Stepwise substitutions in a nanobody designed against a MoaD/ThiS family protein

The target is a MoaD/ThiS family protein with the sequence: MSRTETQQLGTEVIVRLIGVLASAAGNRELRLDTASIATVADLVRELLRTVNNPLFESYLVEAGTKDPRPNVIILLNEQDCNMFSGLNTRIEGTTVVTIIPVAHGG

The starting nanobody, numbered sequentially rather than by an antibody scheme, is: QVQLVESGGALVQPGGSLRLSCAASGRISDIILMRWYRQAPGKEREWVAYIILRYDETLYEDSVKGRFTISRDDARNTVYLQMNSLKPEDTAVYYCAAMEPRSGPRPTYWGQGTQVTVSS

Backbone model:
Amino acid sequence: MSRTETQQLGTEVIVRLIGVLASAAGNRELRLDTASIATVADLVRELLRTVNNPLFESYLVEAGTKDPRPNVIILLNEQDCNMFSGLNTRIEGTTVVTIIPVAHGG
Amino acid sequence: QVQLVESGGALVQPGGSLRLSCAASGRISDIILMRWYRQAPGKEREWVAYIILRYDETLYEDSVKGRFTISRDDARNTVYLQMNSLKPEDTAVYYCAAMEPRSGPRPTYWGQGTQVTVSS
């Protein structure tokens, strides 16, 4: 009945965490199985919920705004995140997301 | 402002090797990663390899993994791409790019490119 369509809607997002993000999360790679992740903004929100760690949050997003862009570079399938769409950039299908912290922590 | 200058592109036979250089100058202290891209005639520009400078971590596109190696010389502010076992499909203009952190459209600095041609 809904096997194939449900599988396609239940996409998997594989997140590779670099440097201090990996240390704070306790893992270099996370698999997020959420059909509700449609954009980079959704992904960031889901990462914060899944890791649930204030230190990780402080590395991933700017305090107050929760905006990841001052703190990290986000690559989708190893390509630059399309800056024209920013956080509204669509995540479609199974996607590998690499998150690279910038030098704010240093 | 950051300036990037690529060099080392050449005509080479299949199976040969080349080393490309990307020399960076200007306000380079904020550069987070350096990437190599290539653009073959009539094709979209595609990433090839990159290095995350603070963590010294590298990644390679699957078609070049095991054949290309990215490295750096911090004293010269230069990143290298060692290309071995070259194939005709590696023919392209190779560009280096540098990324820095910023809100909004993220600034990326590009070199002018260096031509690599792999042909018998």
């Amino acid at each position: 009945m809904s096997r194939t369509e449900t599988q396609q809607l239940g996409t998997e997002v594989i997140v590779r965490l670099i440097g201090v993000l990996a240390s704070a999360a306790g893992n270099r790679e996370l698999r997020l199985d959420t059909a509700s992740i449609a954009t980079v903004a959704d992904l960031v929100r889901e990462l914060l919920r899944t890791v649930n760690n204030p230190l990780f949050e402080s590395y991933l997003v700017e305090a107050g705004t929760k905006d990841p862009r001052p703190n990290v570079i986000i690559l989708l399938n190893e390509q630059d995140c399309n800056m024209f769409s920013g956080l509204n950039t669509r995540i479609e299908g199974t996607t590998v997301v690499t998150i690279i912290p910038v030098a704010h922590g240093g | 402002q950051v300036q990037l200058v690529e060099s080392g592109g050449a005509l080479v036979q299949p199976g040969g090797s080349l080393r490309l250089s990307c020399a960076a100058s200007g306000r380079i202290s904020d550069i987070i990663l350096m990437r190599w891209y290539r653009q073959a005639p009539g094709k979209e520009r595609e990433w090839v390899a990159y290095i995350i400078l603070r963590y010294d971590e590298t990644l390679y596109e699957d078609s070049v993994k095991g054949r290309f190696t990215i490295s750096r010389d911090d004293a010269r502010n230069t990143v290298y791409l060692q290309m071995n076992s070259l194939k005709p499909e590696d023919t392209a203009v190779y560009y280096c790019a540098a990324m820095e952190p910023r809100s909004g459209p993220r600034p990326t600095y590009w070199g002018q490119g260096t031509q690599v041609t792999v042909s018998s």

All structures and binding outcomes described here are computed, and none is measured.

Step 1 introduces L33Y/Y55R/L59D into the starting nanobody, which serves as the template. Predicted binding is worse than the template's. In the template, CDR2 residue Y55 lies against target I18, G19 and P101, binder L59 meets target E78, and CDR1 residue L33 grazes target I100. The variant cannot be placed reliably. Arginine may suit the nonpolar patch poorly, and aspartate may repel target E78, but these effects cannot be separated.

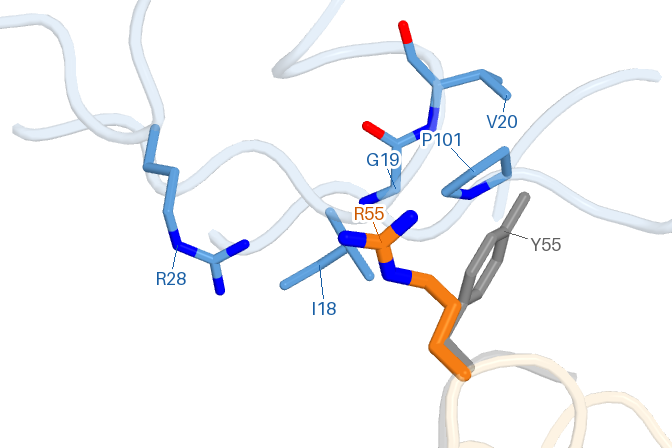
Y55R overlaid on the template pose near target I18, G19, V20, R28 and P101, with the old side chain gray, the new one orange and target residues blue. Here and below, any dashes link polar atoms that lie close in one sampled model; the text counts only contacts that most of the models share.

Step 2, Y50P/L59G/R106G, is predicted to give a poorer binder. In the template, Y50 of CDR2 rests against target L75 and hydrogen bonds to target E78, which binder L59 also touches. R106 of CDR3 has no lasting partner. No dependable complex emerges for the variant. Proline and glycine cannot supply the old side-chain contacts, and may also disturb the local backbone.

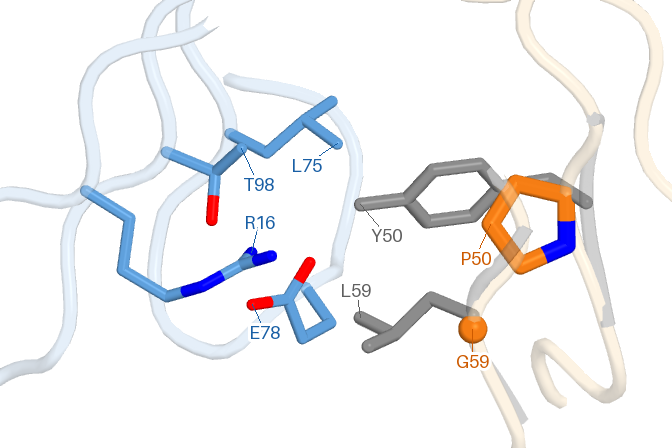
Y50P/L59G overlaid on the template pose, with target R16, L75, E78 and T98.

For step 3, I32V/Y55N/P101V, the computed binding outlook is unfavorable, and the template is retained. Before substitution, I32 of CDR1 contacts target I73 and V102, and P101 of CDR3 also meets target V102. The variant's binding mode is uncertain. Replacing the binder's Y55 ring with a small amide plausibly uncovers the patch around target G19, although either valine could contribute.

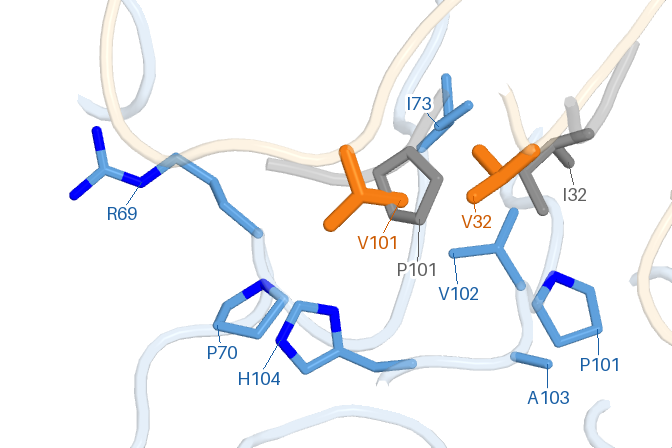
Binder I32V/P101V beside target R69, P70, I73 and P101 to H104.

In step 4, modelled binding by the I52V variant surpasses that of the template. This CDR2 residue sits against target I18 and I100 both before and after losing a methyl group. Nearby, binder Y55 exchanges its contact with target I18 for one with target V20. The smaller branched side chain may let the loop settle more comfortably while preserving the hydrophobic contact. The variant becomes the template.

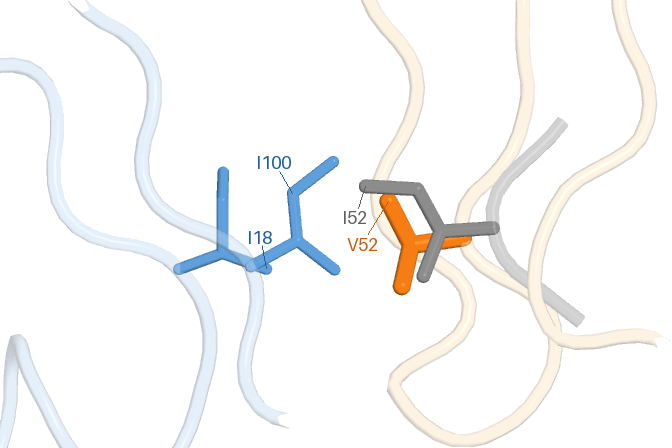
I52V beside target I18 and I100.

After R54H/Y55R/M99L in step 5, predicted binding is far worse than that of the template. Binder R54 has no persistent contact beforehand, whereas Y55 covers target G19, V20 and P101, and M99 of CDR3 lies against target D80. The variant has no trustworthy placement. As in step 1, exchanging the aromatic ring for a flexible cation is a plausible cause, but it is not tested alone.

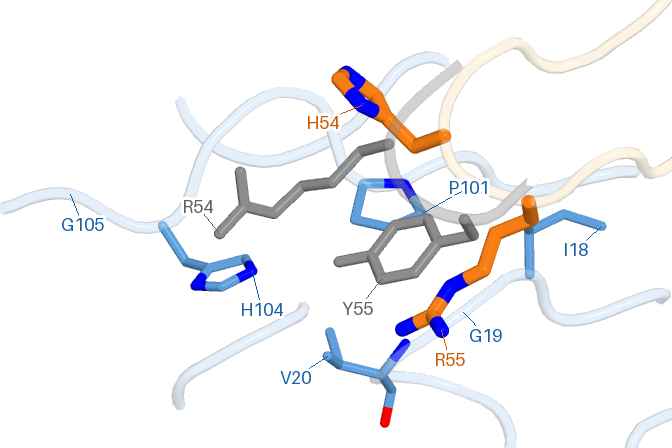
R54H/Y55R with target I18, G19, V20, P101, H104 and G105.

Step 6, P101R, is modelled as a roughly neutral change. The arginine in CDR3 keeps the proline's contact with target V102 and extends to target H104. The position evidently has room for a long side chain, but the added contact brings no clear predicted benefit, and the template keeps proline.

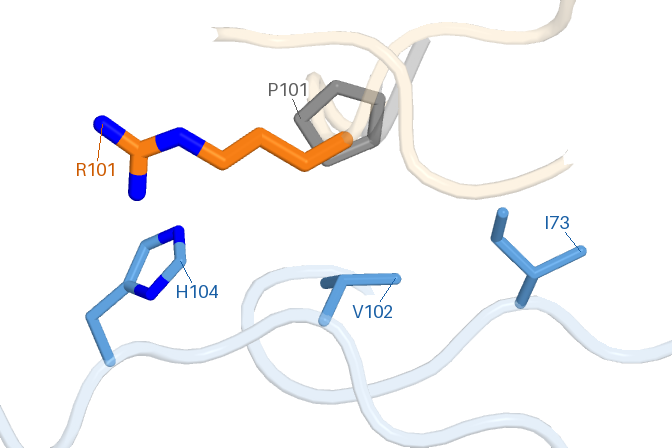
Binder P101R with target I73, V102 and H104.

For step 7, I32V/L33F/R106T, the computed binding outlook is favorable. Where binder L33 only brushes target I100, F33 engages both target I73 and I100. Binder V32 keeps target I73 but gives up target V102, and binder position 106 makes no stable contact in either form. Fuller coverage of the hydrophobic strand surface by phenylalanine is the likeliest explanation, though its contribution is not isolated. All three substitutions enter the template.

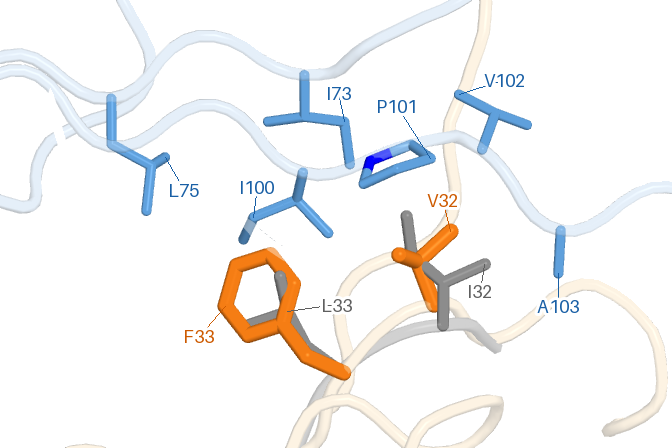
I32V/L33F with target I73, L75 and I100 to A103.

In step 8, modelled binding by the F33L/R54Y/E57I variant trails far behind that of the template, and the nanobody adopts a different pose. Template E57, in CDR2, touches target I18, hydrogen bonds to the target G19 backbone and forms a salt bridge with target R28. Isoleucine cannot make these polar interactions and instead meets target I100. Binder L33 retains only target I73, and Y54 loses the arginine's glancing contacts. Losing both a polar anchor and aromatic coverage may explain the rearrangement.

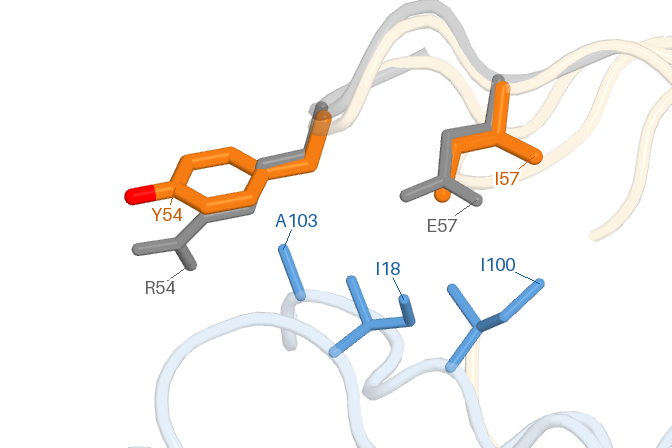
R54Y/E57I near target I18, I100 and A103, with the template overlaid on the new pose.

After E57D/P101T/G104Y in step 9, predicted binding is weaker than the template's. Binder D57 preserves the glutamate's interactions with target I18, G19 and R28. In CDR3, T101 loses target V102, while Y104 turns a marginal contact with target N82 into packing and a hydrogen bond. Binder R102 also gains a hydrogen bond to the target R69 backbone. These contacts do not readily explain the decline.

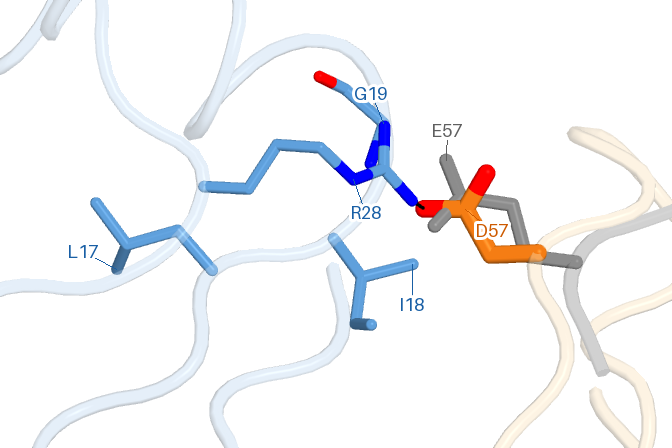
E57D with target L17, I18, G19 and R28.

Step 10, V52Y, is predicted to give a much poorer binder. Valine fits against target I18 and I100, whereas the tyrosine variant yields no reliable complex. Because this is a single substitution, the loss belongs to binder position 52. Together with step 4, it suggests a tight space that cannot accommodate a large ring.

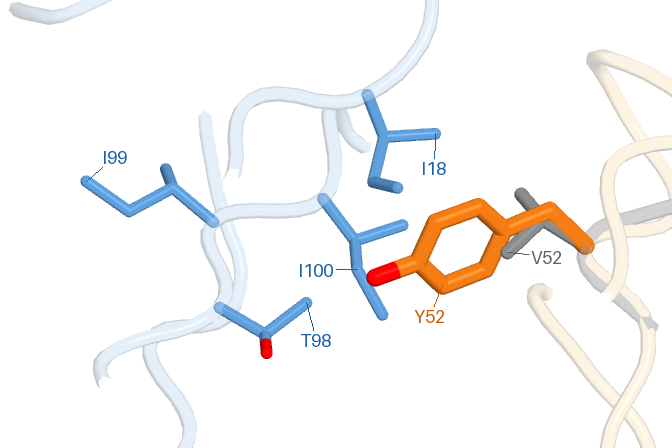
V52Y overlaid on the template pose, with target I18, T98, I99 and I100.

For step 11, Y50F/L59Y/G104N, the computed binding outlook is negative, and the pose shifts. Lacking the hydroxyl, binder F50 loses the hydrogen bond to target E78 and lies against target I73, L75 and I100. Binder Y59 meets target L75 and I100, where leucine only skims target I18 and T98, and binder N104 bonds to the backbone of target R69 and V72.

Elsewhere, binder R35 trades its hydrogen bond to the target E78 backbone for a salt bridge with target D80. Binder V32 loses target I73, and F33 exchanges target I100 for V102. The new contacts apparently do not compensate for disturbing the original arrangement.

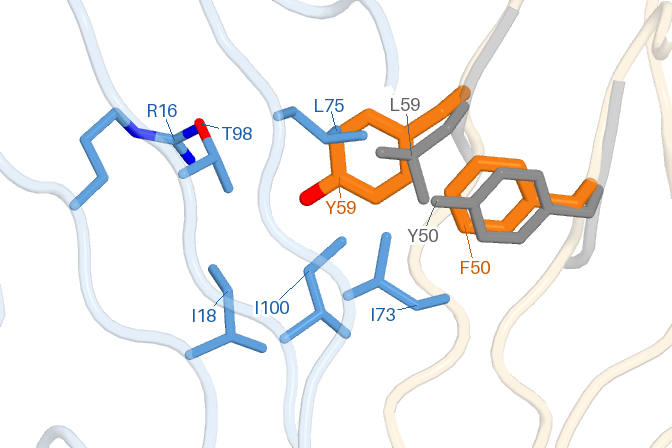
Y50F/L59Y near target R16, I18, I73, L75, T98 and I100, with the template overlaid on the new pose.

In step 12, modelled binding by the F33Y/E57M/P101S variant falls far short of the template's, and its orientation is unresolved. Methionine cannot reproduce the salt bridge from binder E57 to target R28. Tyrosine adds a hydroxyl where binder F33 faces the nonpolar target I73 and I100, and serine replaces the proline that meets target V102. Any of these could matter, although step 8 also pairs removal of the acid with a large decline.

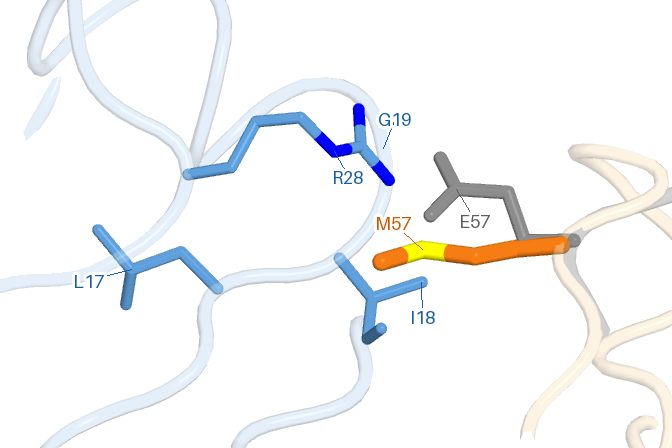
E57M overlaid on the template pose, with target L17, I18, G19 and R28.

After I28T/P101R/P107E in step 13, predicted binding is far better than that of the template. Whereas binder P101 contacts only target V102, R101 hydrogen bonds to the backbone of target R69 and V72 and lies along target I73, F84 and V102. Arginine suits such a site because its aliphatic stem can cover nonpolar groups while its tip donates hydrogen bonds to carbonyls. Binder P105 also gains contact with target F84.

Binder positions 28 and 107 have no stable target partner before or after. Yet P101R alone is neutral in step 6, so any benefit from it seems to depend on context, perhaps a loop shape favored by P107E or the substitutions from step 7. The triple variant becomes the template.

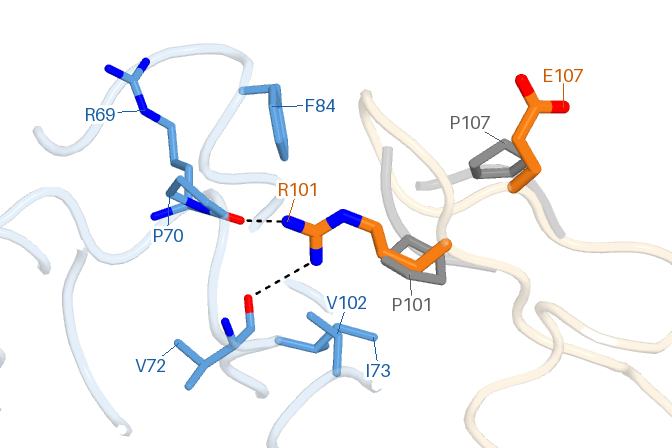
Binder P101R/P107E with target R69, P70, V72, I73, F84 and V102.

Step 14, E100T/S103R/P105L, is expected to give a weaker binder. None of the new CDR3 side chains holds a target contact, so target F84 loses both binder P105 and the light touch of S103. Binder R101 also separates from target I73 and F84, and binder T106 loses a hydrogen bond to target D80. Losses at unchanged positions suggest that the loop as a whole has been reshaped.

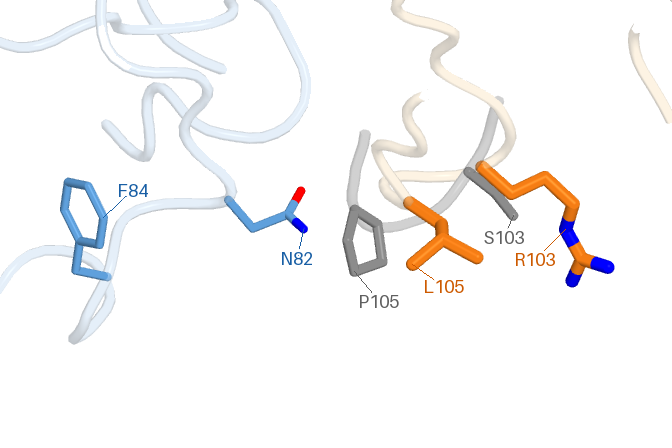
S103R/P105L with target N82 and F84.

For step 15, V52F, the computed binding outlook is strongly negative. With phenylalanine replacing the valine that meets target I18 and I100, the nanobody cannot be positioned with confidence. The result parallels V52Y without the hydroxyl, pointing to bulk rather than polarity as the problem.

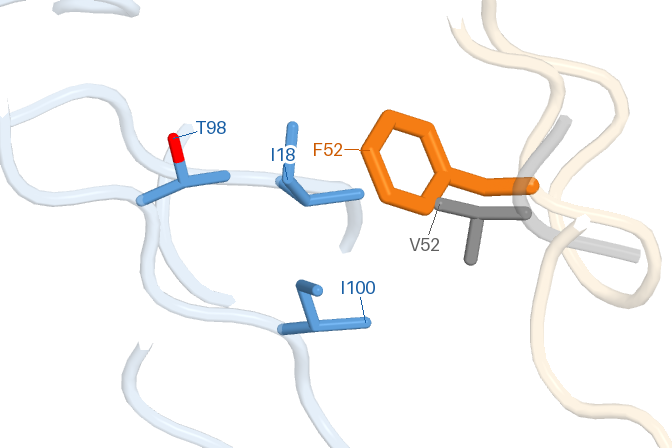
V52F with target I18, T98 and I100.

In step 16, modelled binding by the F33L/Y55F/P105G variant lags far behind that of the template. Binder F33 spans target I73, L75 and I100, whereas leucine scarcely reaches the last of these. Binder F55 keeps target G19 and P101 but loses V20, and binder G105 gives up target F84. Binder R101 also loses its bond to the target V72 backbone. New contacts from binder M99 and T106, both reaching target I73, seem insufficient to offset thinner hydrophobic coverage and a presumably looser CDR3.

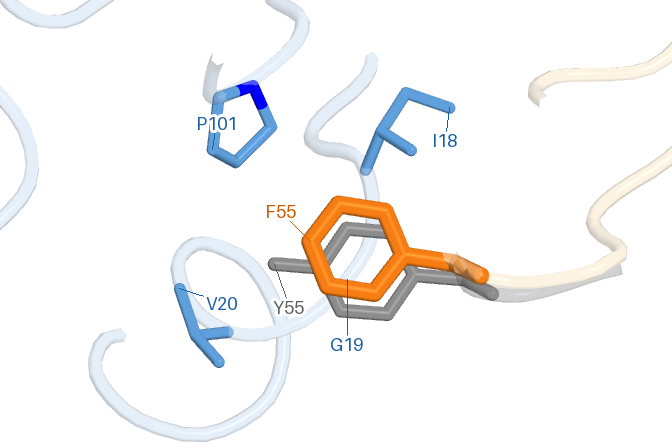
Y55F with target I18, G19, V20 and P101.

After V32F/R35H/R101Y in step 17, predicted binding is much worse than the template's, with no reliable pose. In the template, V32 contacts target I73 and V102, and R35 of CDR1 holds target E78 through a salt bridge and a backbone hydrogen bond. Histidine is shorter and mostly uncharged, tyrosine is unlikely to reproduce the backbone bonds made by binder R101, and phenylalanine may crowd position 32. Their individual shares are unknown.

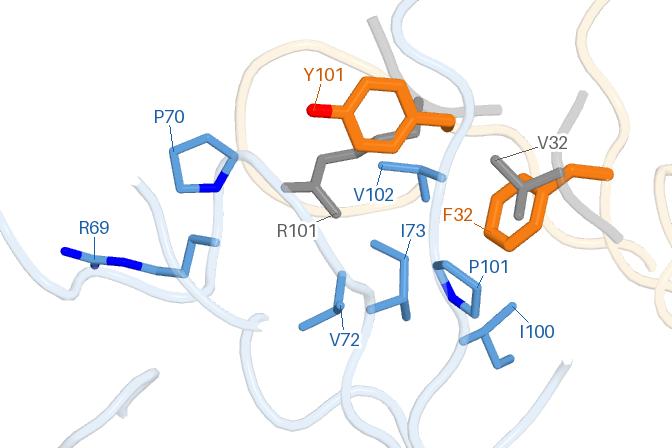
V32F/R101Y with target R69, P70, V72, I73 and I100 to V102.

The best design is the step 13 variant, which carries I28T/I32V/L33F/I52V/P101R/R106T/P107E and is predicted to bind far better than the starting nanobody. Its sequence is: QVQLVESGGALVQPGGSLRLSCAASGRTSDIVFMRWYRQAPGKEREWVAYIVLRYDETLYEDSVKGRFTISRDDARNTVYLQMNSLKPEDTAVYYCAAMERRSGPTETYWGQGTQVTVSS

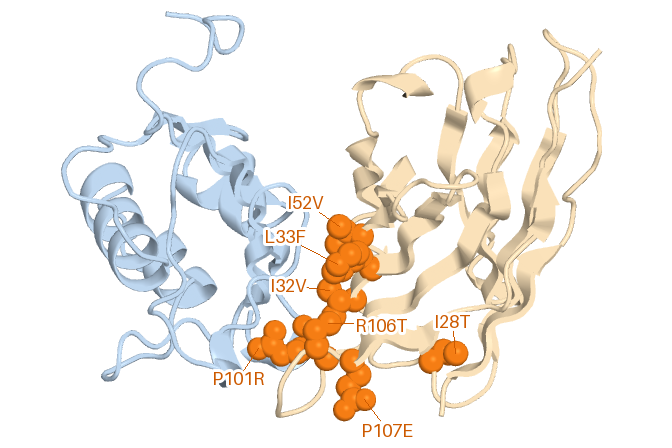
The final complex, with the target pale blue, the binder pale orange and side chains that differ from the start shown as orange spheres.

Overall, the predictions favor a binder that covers the hydrophobic strand surface of target I18, I73, L75 and I100 with closely sized side chains. They favor phenylalanine at binder position 33, beside a small aliphatic residue at 32, and valine at 52. The preference at 52 is the best supported, since single substitutions place valine above isoleucine and far above phenylalanine or tyrosine. Tyrosine at binder position 55 covers target G19, V20 and P101.

Around this core, the favored polar anchors are binder R35 and Y50 for target E78, and binder E57 for target R28 and the G19 backbone. In CDR3, the predictions favor R101 where the loop lets it reach the backbone of target R69 and V72, with binder P105 against target F84 and T106 bonded to target D80. They disfavor aromatic bulk at binder position 52 and, on the less direct evidence of combined substitutions, removing the acid at 57, shrinking F33, or replacing R35, Y50, Y55 or P105.